# Tuning a minibinder against an ABC transporter ATP-binding protein

The binder covers a patch of helices and loops on a bacterial ABC transporter ATP-binding protein. Leucines, prolines, a methionine and a cysteine make much of this surface nonpolar, with acidic and basic side chains nearby.

Target sequence: MEPVLKLKDICKEYRRGGAPFFAVDHASLEVEPGGYVNIIGRSGSGKSTLLNIAAGMLPPTSGVAELGGVSLTGKDDAELSRIRNDGIGFIPQGVSALPALTVLENVMLPFCLYPHDGDGEGYARLLLDRFGVADLADAWPGELSGGELRRVLIARALINRPQIVIADEPTSDLDVRSTRDVMEAFAKLNADGTTLLIVSHDLDALKYGKRVYTMSEGRLAEGNRLAL

Starting minibinder, 85 residues: MKEIKNLEKLQEKVKEESEKVMGFKSLGFKPPKKEEYSPRQKRILKKLVDYLLEELEGVSIDEVLEDYPEDFDEEFLDFLRMLKE

Folding the sequences together gives this model.
Amino acid sequence: MEPVLKLKDICKEYRRGGAPFFAVDHASLEVEPGGYVNIIGRSGSGKSTLLNIAAGMLPPTSGVAELGGVSLTGKDDAELSRIRNDGIGFIPQGVSALPALTVLENVMLPFCLYPHDGDGEGYARLLLDRFGVADLADAWPGELSGGELRRVLIARALINRPQIVIADEPTSDLDVRSTRDVMEAFAKLNADGTTLLIVSHDLDALKYGKRVYTMSEGRLAEGNRLAL
Amino acid sequence: MKEIKNLEKLQEKVKEESEKVMGFKSLGFKPPKKEEYSPRQKRILKKLVDYLLEELEGVSIDEVLEDYPEDFDEEFLDFLRMLKE
């Protein structure tokens, strides 16, 4: 079975005081269709750098990144933007809703950036209902709780029916009940066939994933290497 | 009006903020050529662009098009004109 996401020998190098520093050091990862992969690691381990490369938002220094067999490496900004819009549902760390748009408009926004066929509004409303926030469609993001808003952002990530959903610390700063609700939403998505790649430092997230990788000092290794 | 004279920097900041919030690198800089958008899509895009321009530099789409067109890429200006239609 061909992977939905393939990272091979990914490096990201920066300069710190004139010396090379590898934020990511030969990281390789494949995510299968319907897979649910967690990357764990401490702050500064390179998790978010690797995830931004996987999402086509940050070019690697070397190595190859592919989505659905299509290289993300070496493409210009316009090509990558279209690939991200069509193929990747991205949930950044924190709250990223646009306060000038209603809940429904926020969910629809990726559908509106490029012409798409179909009923974008109808599907946005179905997604809001799926995550228990349909009644909030006309509300403004500032009127929602943190947990409600996170479920809206999950709906937004799904509007274009992406090949993979990639989330960066999606439960940070949530209370225990809201964290559980968000993680159960991801579990249901994955049970329905959605491919997931989630970065977290929360070990409780391991209850919901199928595979785990540990990131440490820019290197990626399979397994939970933090539980020792 | 002094910040308006740095509209090249504003264009870069609009790109940066859209990338941070939505991952939409091309929104402010490389829109697709003359693809048809529905009226509803145009309204939502216009709200996004008005929000970003207002928050970052306190300017409107109209001010960019009428007062400072020489400071922006022609593709960006064409995108803004399309949003006004």

All structures and binding effects here are computed estimates that only experiment could confirm. Each round makes replacements in the parent, the best binder so far.

## Round 1: Positions 25 and 47

All told, the variant with K to F at position 25 and K to M at position 47 is predicted to bind more weakly. In the parent, loop residue K25 only grazes the target, while K47 in helix 2 lies against target L101 and forms a salt bridge with target E105. The variant cannot be placed reliably, so the cause is unresolved. The parent stays.

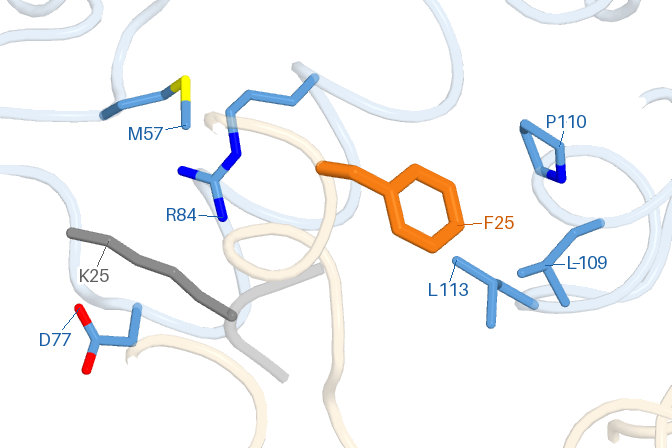
K to F at position 25, overlaid on the parent's pose near target M57, D77 and R84, with the old side chain gray, the new one orange and target residues blue. Dashes in these pictures mark polar contacts in a single prediction; the discussion ignores those that don't recur across predictions.

## Round 2: Positions 35 and 44

Combining E to I at position 35 with I to K at position 44 is computed to be highly unfavorable for binding. The parent's loop residue E35 pairs with target R82, and I44 in helix 2 nestles against target E105, M108 and C112. Losing a salt bridge or burying a charge could each be costly, but no dependable pose emerges to distinguish them.

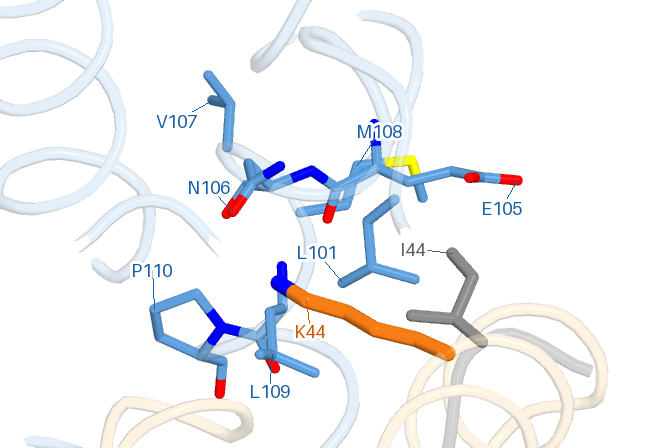
I to K at position 44, overlaid on the parent's pose near target E105, M108 and L109.

## Round 3: Position 26

Versus the parent, the variant with S to G at position 26 is predicted to be about as good a binder. The loop serine hydrogen-bonds to target S81 and Y114, whereas glycine merely brushes target M57. Those bonds appear dispensable, but the replacement is not kept.

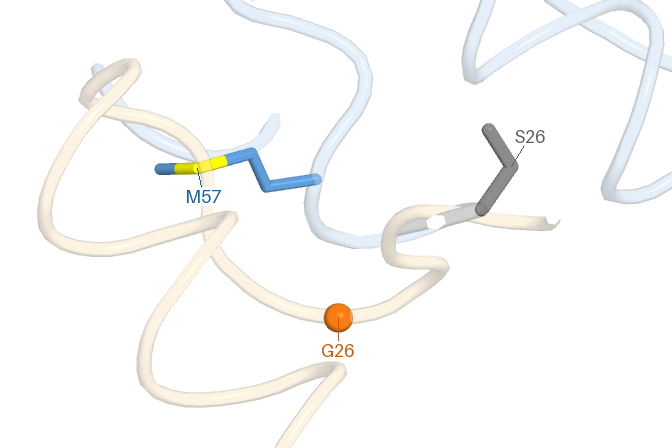
S to G at position 26, near target M57.

## Round 4: Positions 27 and 47

L to D at position 27 with K to R at position 47 is expected to leave the complex about as stable. Loop position 27 trades nonpolar contact with target L113 for a backbone hydrogen bond to target S81. Arginine, long and positive like lysine, preserves the contacts with target L101 and E105. The parent stays.

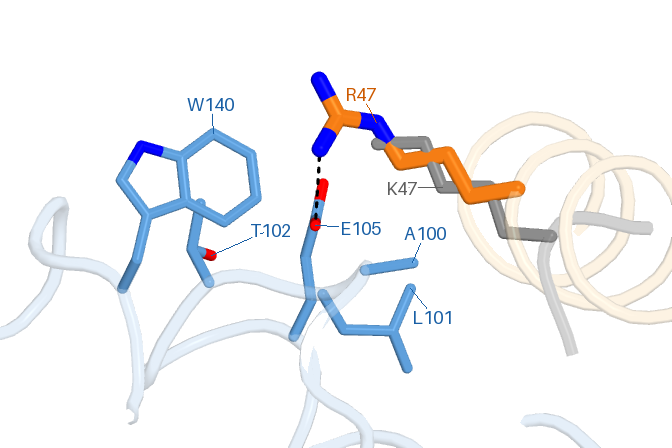
K to R at position 47, beside target L101 and E105.

## Round 5: Position 32

In a word, the predicted effect of P to V at position 32 is neutral. Contact at this loop position moves from target Y114 to neighboring P115, suggesting that either compact nonpolar side chain can serve. Proline remains.

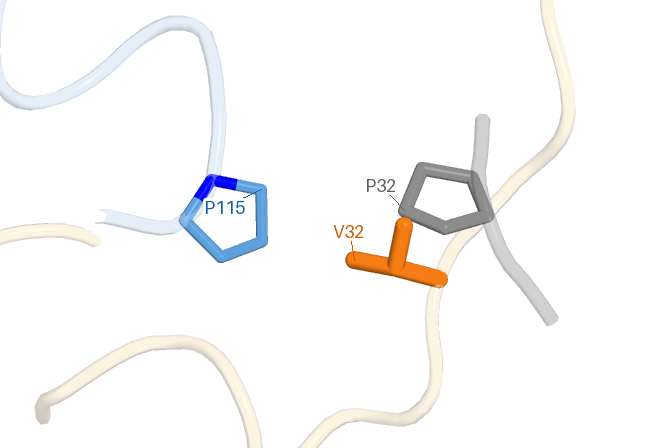
P to V at position 32, beside target P115.

## Round 6: Positions 21 and 22

After V to I at position 21 and M to V at position 22, modelled affinity roughly matches the parent's. Position 21 in helix 1 loosens against target L98, and the shorter loop residue V22 gives up methionine's contacts with target L98, L109, P110 and R156. The contacts do not explain why this costs so little. Neither replacement is kept.

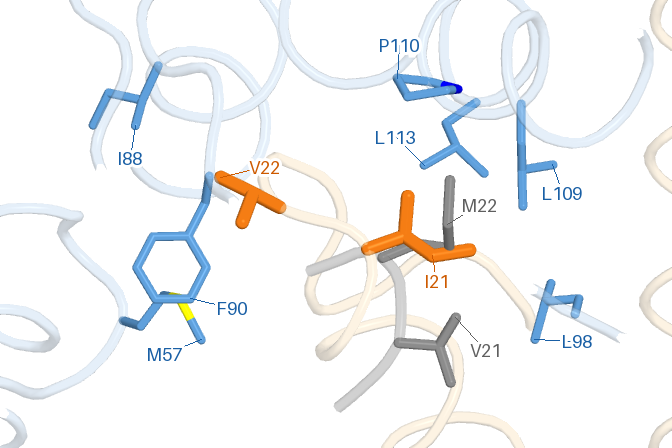
V to I at position 21 and M to V at position 22, near target L98, L109 and P110.

## Round 7: Positions 27 and 48

Overall, the variant with L to P at position 27 and L to A at position 48 is predicted to bind more strongly. Position 27 moves from target L113 to D77, while the smaller A48 in helix 2 still reaches target L109. Binder S26, F29 and K30 gain contacts with target R84, Y114 and A78, respectively. Proline may favor a useful loop shape, although neither replacement is tested alone. This variant becomes the parent.

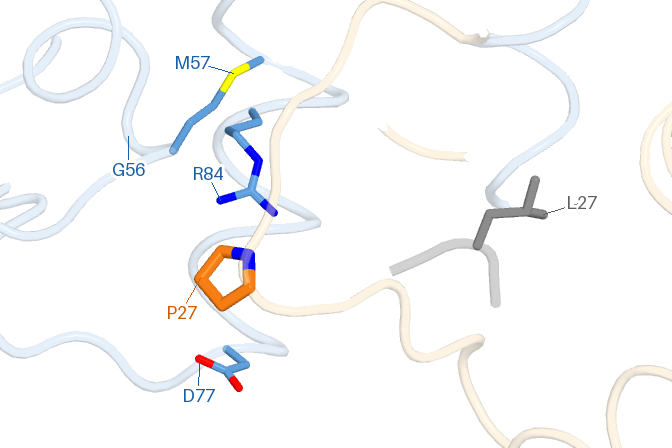
L to P at position 27, near target M57, D77 and R84.

## Round 8: Positions 24 and 25

F to M at position 24 with K to D at position 25 is computed to be neutral for binding. As the binder shifts, loop position 24 leaves target R84 and N85 for L113, and position 25 leaves target M57 to skim S81 and R84. Gains and losses may cancel, and the parent stays.

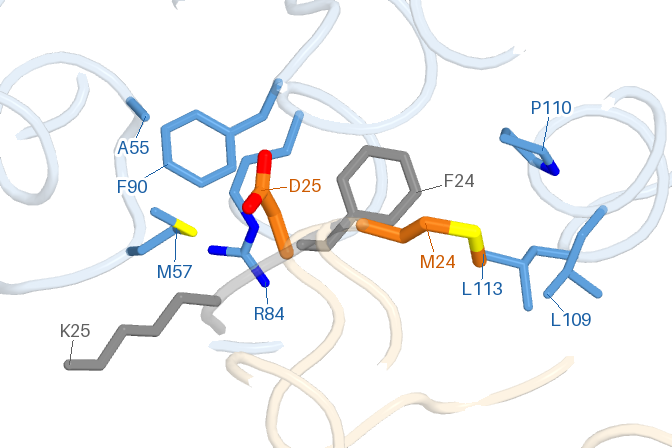
F to M at position 24 and K to D at position 25, near target M57, R84 and L113.

## Round 9: Positions 36 and 45

Against the parent, the variant with E to L at position 36 and L to T at position 45 is modelled as a comparable binder. Loop residue L36 sits more snugly on target P115. In helix 2, T45 turns glancing contacts into packing against target L113 and a hydrogen bond to the target C112 backbone. These additions bring no evident advantage and are not kept.

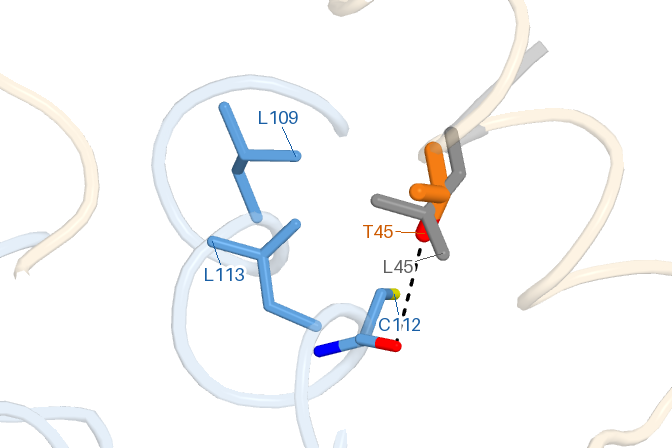
L to T at position 45, beside target L109, C112 and L113.

## Round 10: Positions 25 and 26

K to I at position 25 with S to G at position 26 is expected to strengthen the complex greatly. Locally, contact diminishes: position 25 leaves target M57 and only grazes L113, while position 26 loses its hydrogen bond to target R84. The binder shifts, however, and its helix 1 residues K15 and E19 gain salt bridges to target D77 and R84, respectively.

The benefit plausibly comes from this repositioning. Glycine alone is neutral in round 3, so the gain may depend on isoleucine or the altered parent. Both replacements are carried forward.

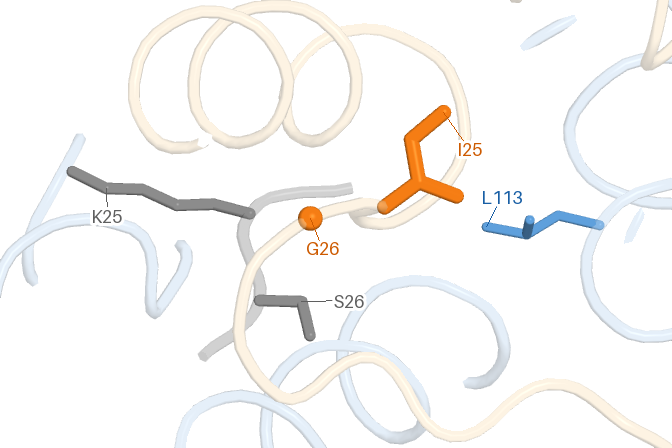
K to I at position 25 and S to G at position 26, near target L113.

## Round 11: Positions 20 and 48

For K to R at position 20 with A to S at position 48, the one-word prediction is worse. Position 20 in helix 1 touches the target lightly either way. Binder A48 meets target L101 and L109, but serine retains only L109, and its hydroxyl may suit these leucines poorly. Binder F24 also loses contacts with target A78 and S81. The parent stays.

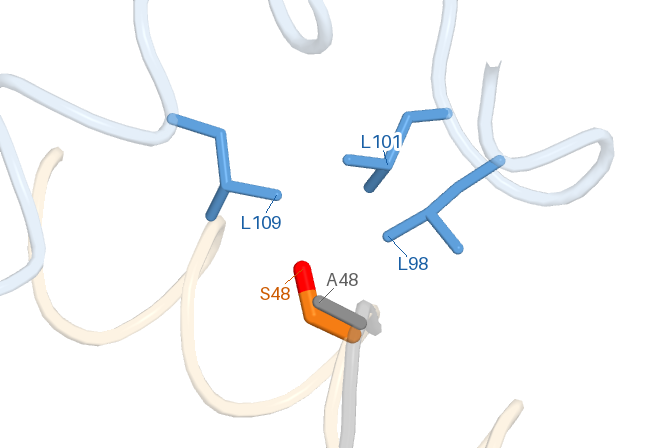
A to S at position 48, near target L98, L101 and L109.

## Round 12: Position 24

After F to H at position 24, the binder shows a predicted gain in affinity. Histidine keeps the packing against target D77 and S81 and the backbone hydrogen bond to S81, losing contact with target A78. A smaller, polar ring probably suits these polar neighbors better. This variant becomes the parent.

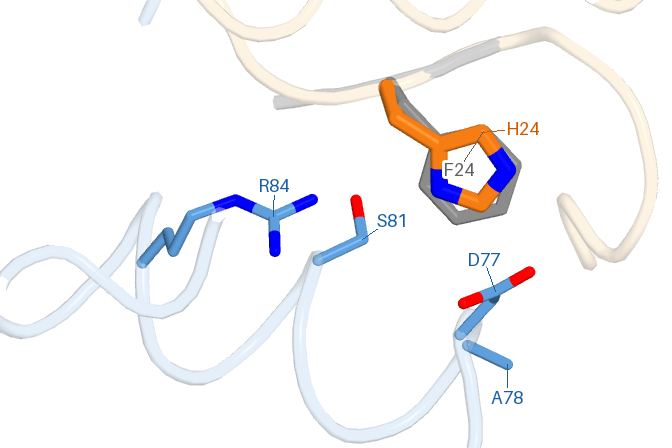
F to H at position 24, beside target D77, A78 and S81.

## Round 13: Positions 19 and 79

Altogether, the variant with E to P at position 19 and F to V at position 79 is predicted to bind far more weakly. Proline removes the salt bridge to target R84 and may distort helix 1, where binder K20 and V21 also lose contacts. Position 79 in helix 4 loses only a faint touch on target L113, though it could matter for folding. Both replacements are discarded.

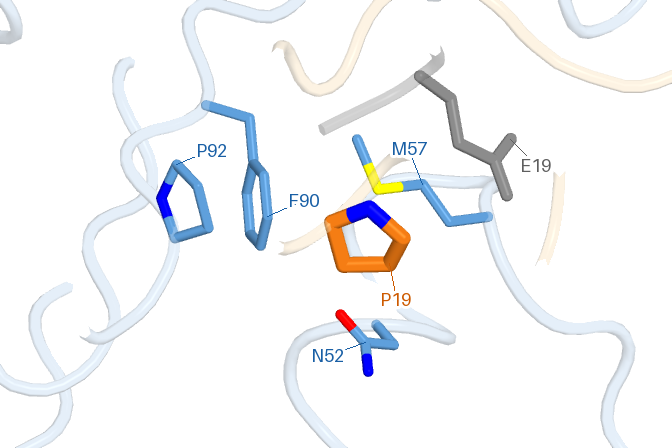
E to P at position 19, near target M57, F90 and P92.

## Round 14: Positions 19 and 45

E to Q at position 19 with L to Q at position 45 is computed to be strongly unfavorable. Binder Q19 still rests on target R84 but lacks the charge for a salt bridge. Binder Q45 keeps contact with target C112 and L113 and hydrogen-bonds to the C112 backbone. Together with round 13, this points toward the lost charge, though a polar residue at 45 may contribute. The parent stays.

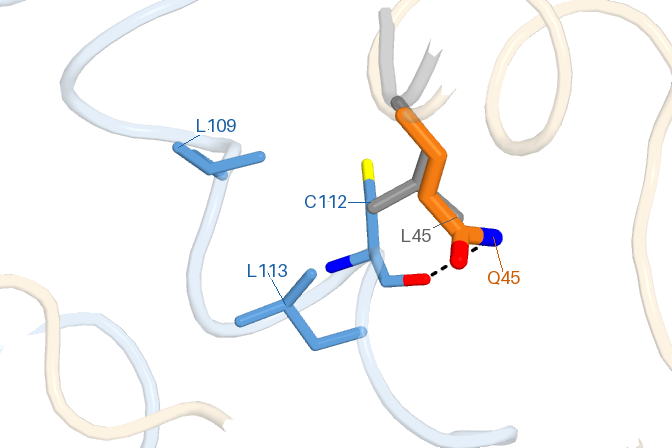
L to Q at position 45, beside target L109, C112 and L113.

## Round 15: Positions 29 and 36

Versus the parent, the variant with F to Y at position 29 and E to Y at position 36 is predicted to bind about equally well. Both loop positions keep their partners, target L113 and Y114 for 29 and target P115 for 36. Binder Y29 adds a hydrogen bond to the target L113 backbone, perhaps merely replacing one to water. Neither replacement is kept.

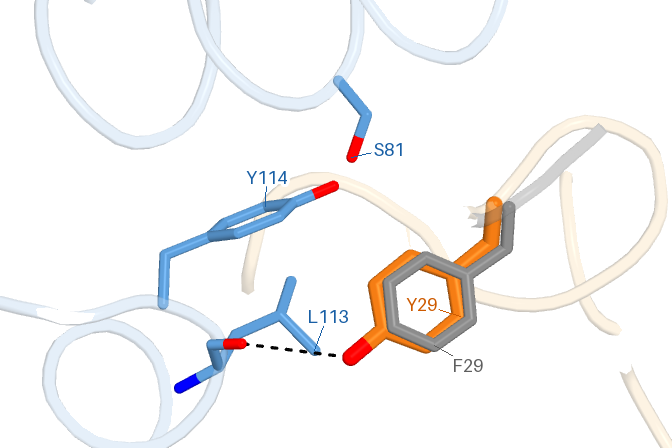
F to Y at position 29, near target S81, L113 and Y114.

## Round 16: Positions 36 and 47

E to V at position 36 with K to H at position 47 is expected to leave binding essentially unchanged. Valine maintains contact with target P115. Histidine only skims target A100 and L101 and loses the salt bridge to target E105, suggesting that this pair is not essential. The parent stays.

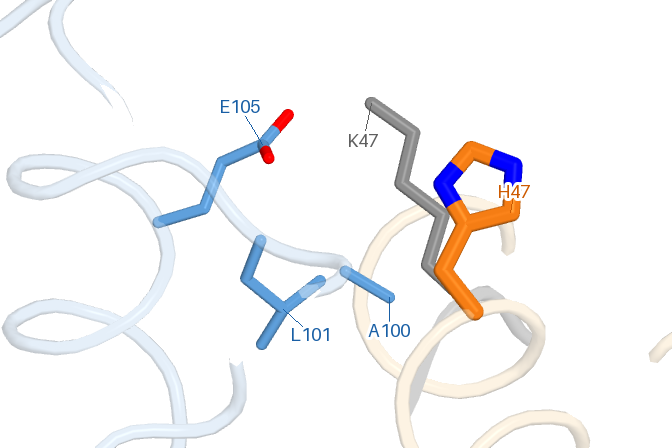
K to H at position 47, near target A100, L101 and E105.

## Round 17: Positions 29 and 41

In short, the prediction for F to H at position 29 with Q to F at position 41 is far worse. The parent's F29 covers target L113 and Y114, and Q41 in helix 2 sits against target C112. Histidine may be too polar or phenylalanine too bulky, but without a trustworthy pose both ideas remain conjecture. The variant is set aside.

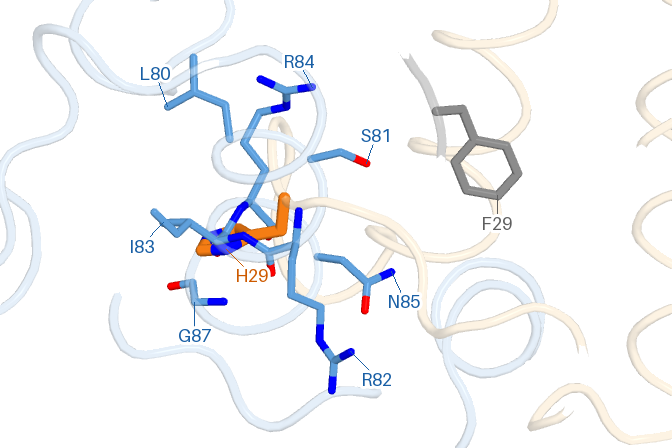
F to H at position 29, overlaid on the parent's pose near target S81, R84 and N85.

## Round 18: Position 15

After K to H at position 15, the binder shows a computed loss in affinity. Lysine forms a salt bridge from helix 1 to target D77, which the shorter, mostly uncharged histidine scarcely reaches. Binder K30 also loses contact with target A78. Reach and charge probably matter here, and lysine stays.

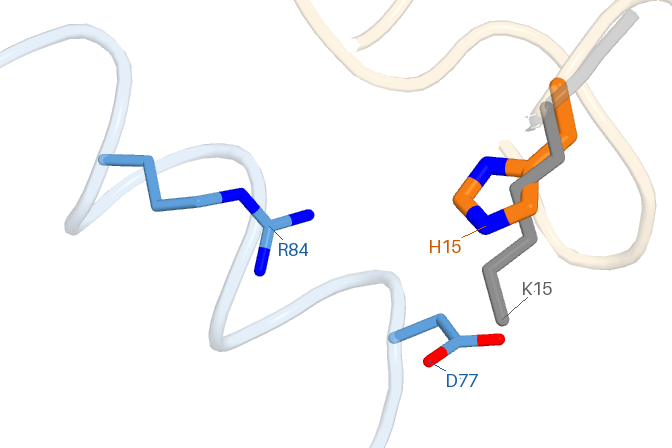
K to H at position 15, near target D77 and R84.

## What the target wants from a binder

The best design is the round 12 variant, predicted to bind far better than the start. It carries H24, I25, G26, P27 and A48.

Final sequence: MKEIKNLEKLQEKVKEESEKVMGHIGPGFKPPKKEEYSPRQKRILKKAVDYLLEELEGVSIDEVLEDYPEDFDEEFLDFLRMLKE

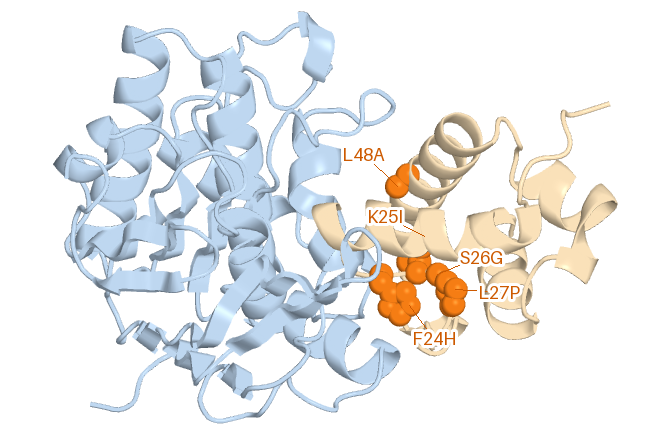
The final complex, with the target pale blue, the binder pale orange and side chains that differ from the start as orange spheres.

The predictions favor complementary charges on binder helix 1: a long positive side chain at 15 for target D77 and a negative one at 19 for target R84. In the following loop they favor histidine at 24, the I25 and G26 combination, and an aromatic ring at 29 over target L113 and Y114.

Along helix 2, the favored design places nonpolar I44 against target M108 and C112. Its small A48, introduced together with P27, meets target L101 and L109. Binder positions 32, 36 and 47 tolerate some variety.

The predictions discourage removing the charge at 15 or 19. Less certainly, because the replacements come in pairs, they also discourage histidine at 29, a bulky ring at 41, a charge at 44 and a hydroxyl at 48.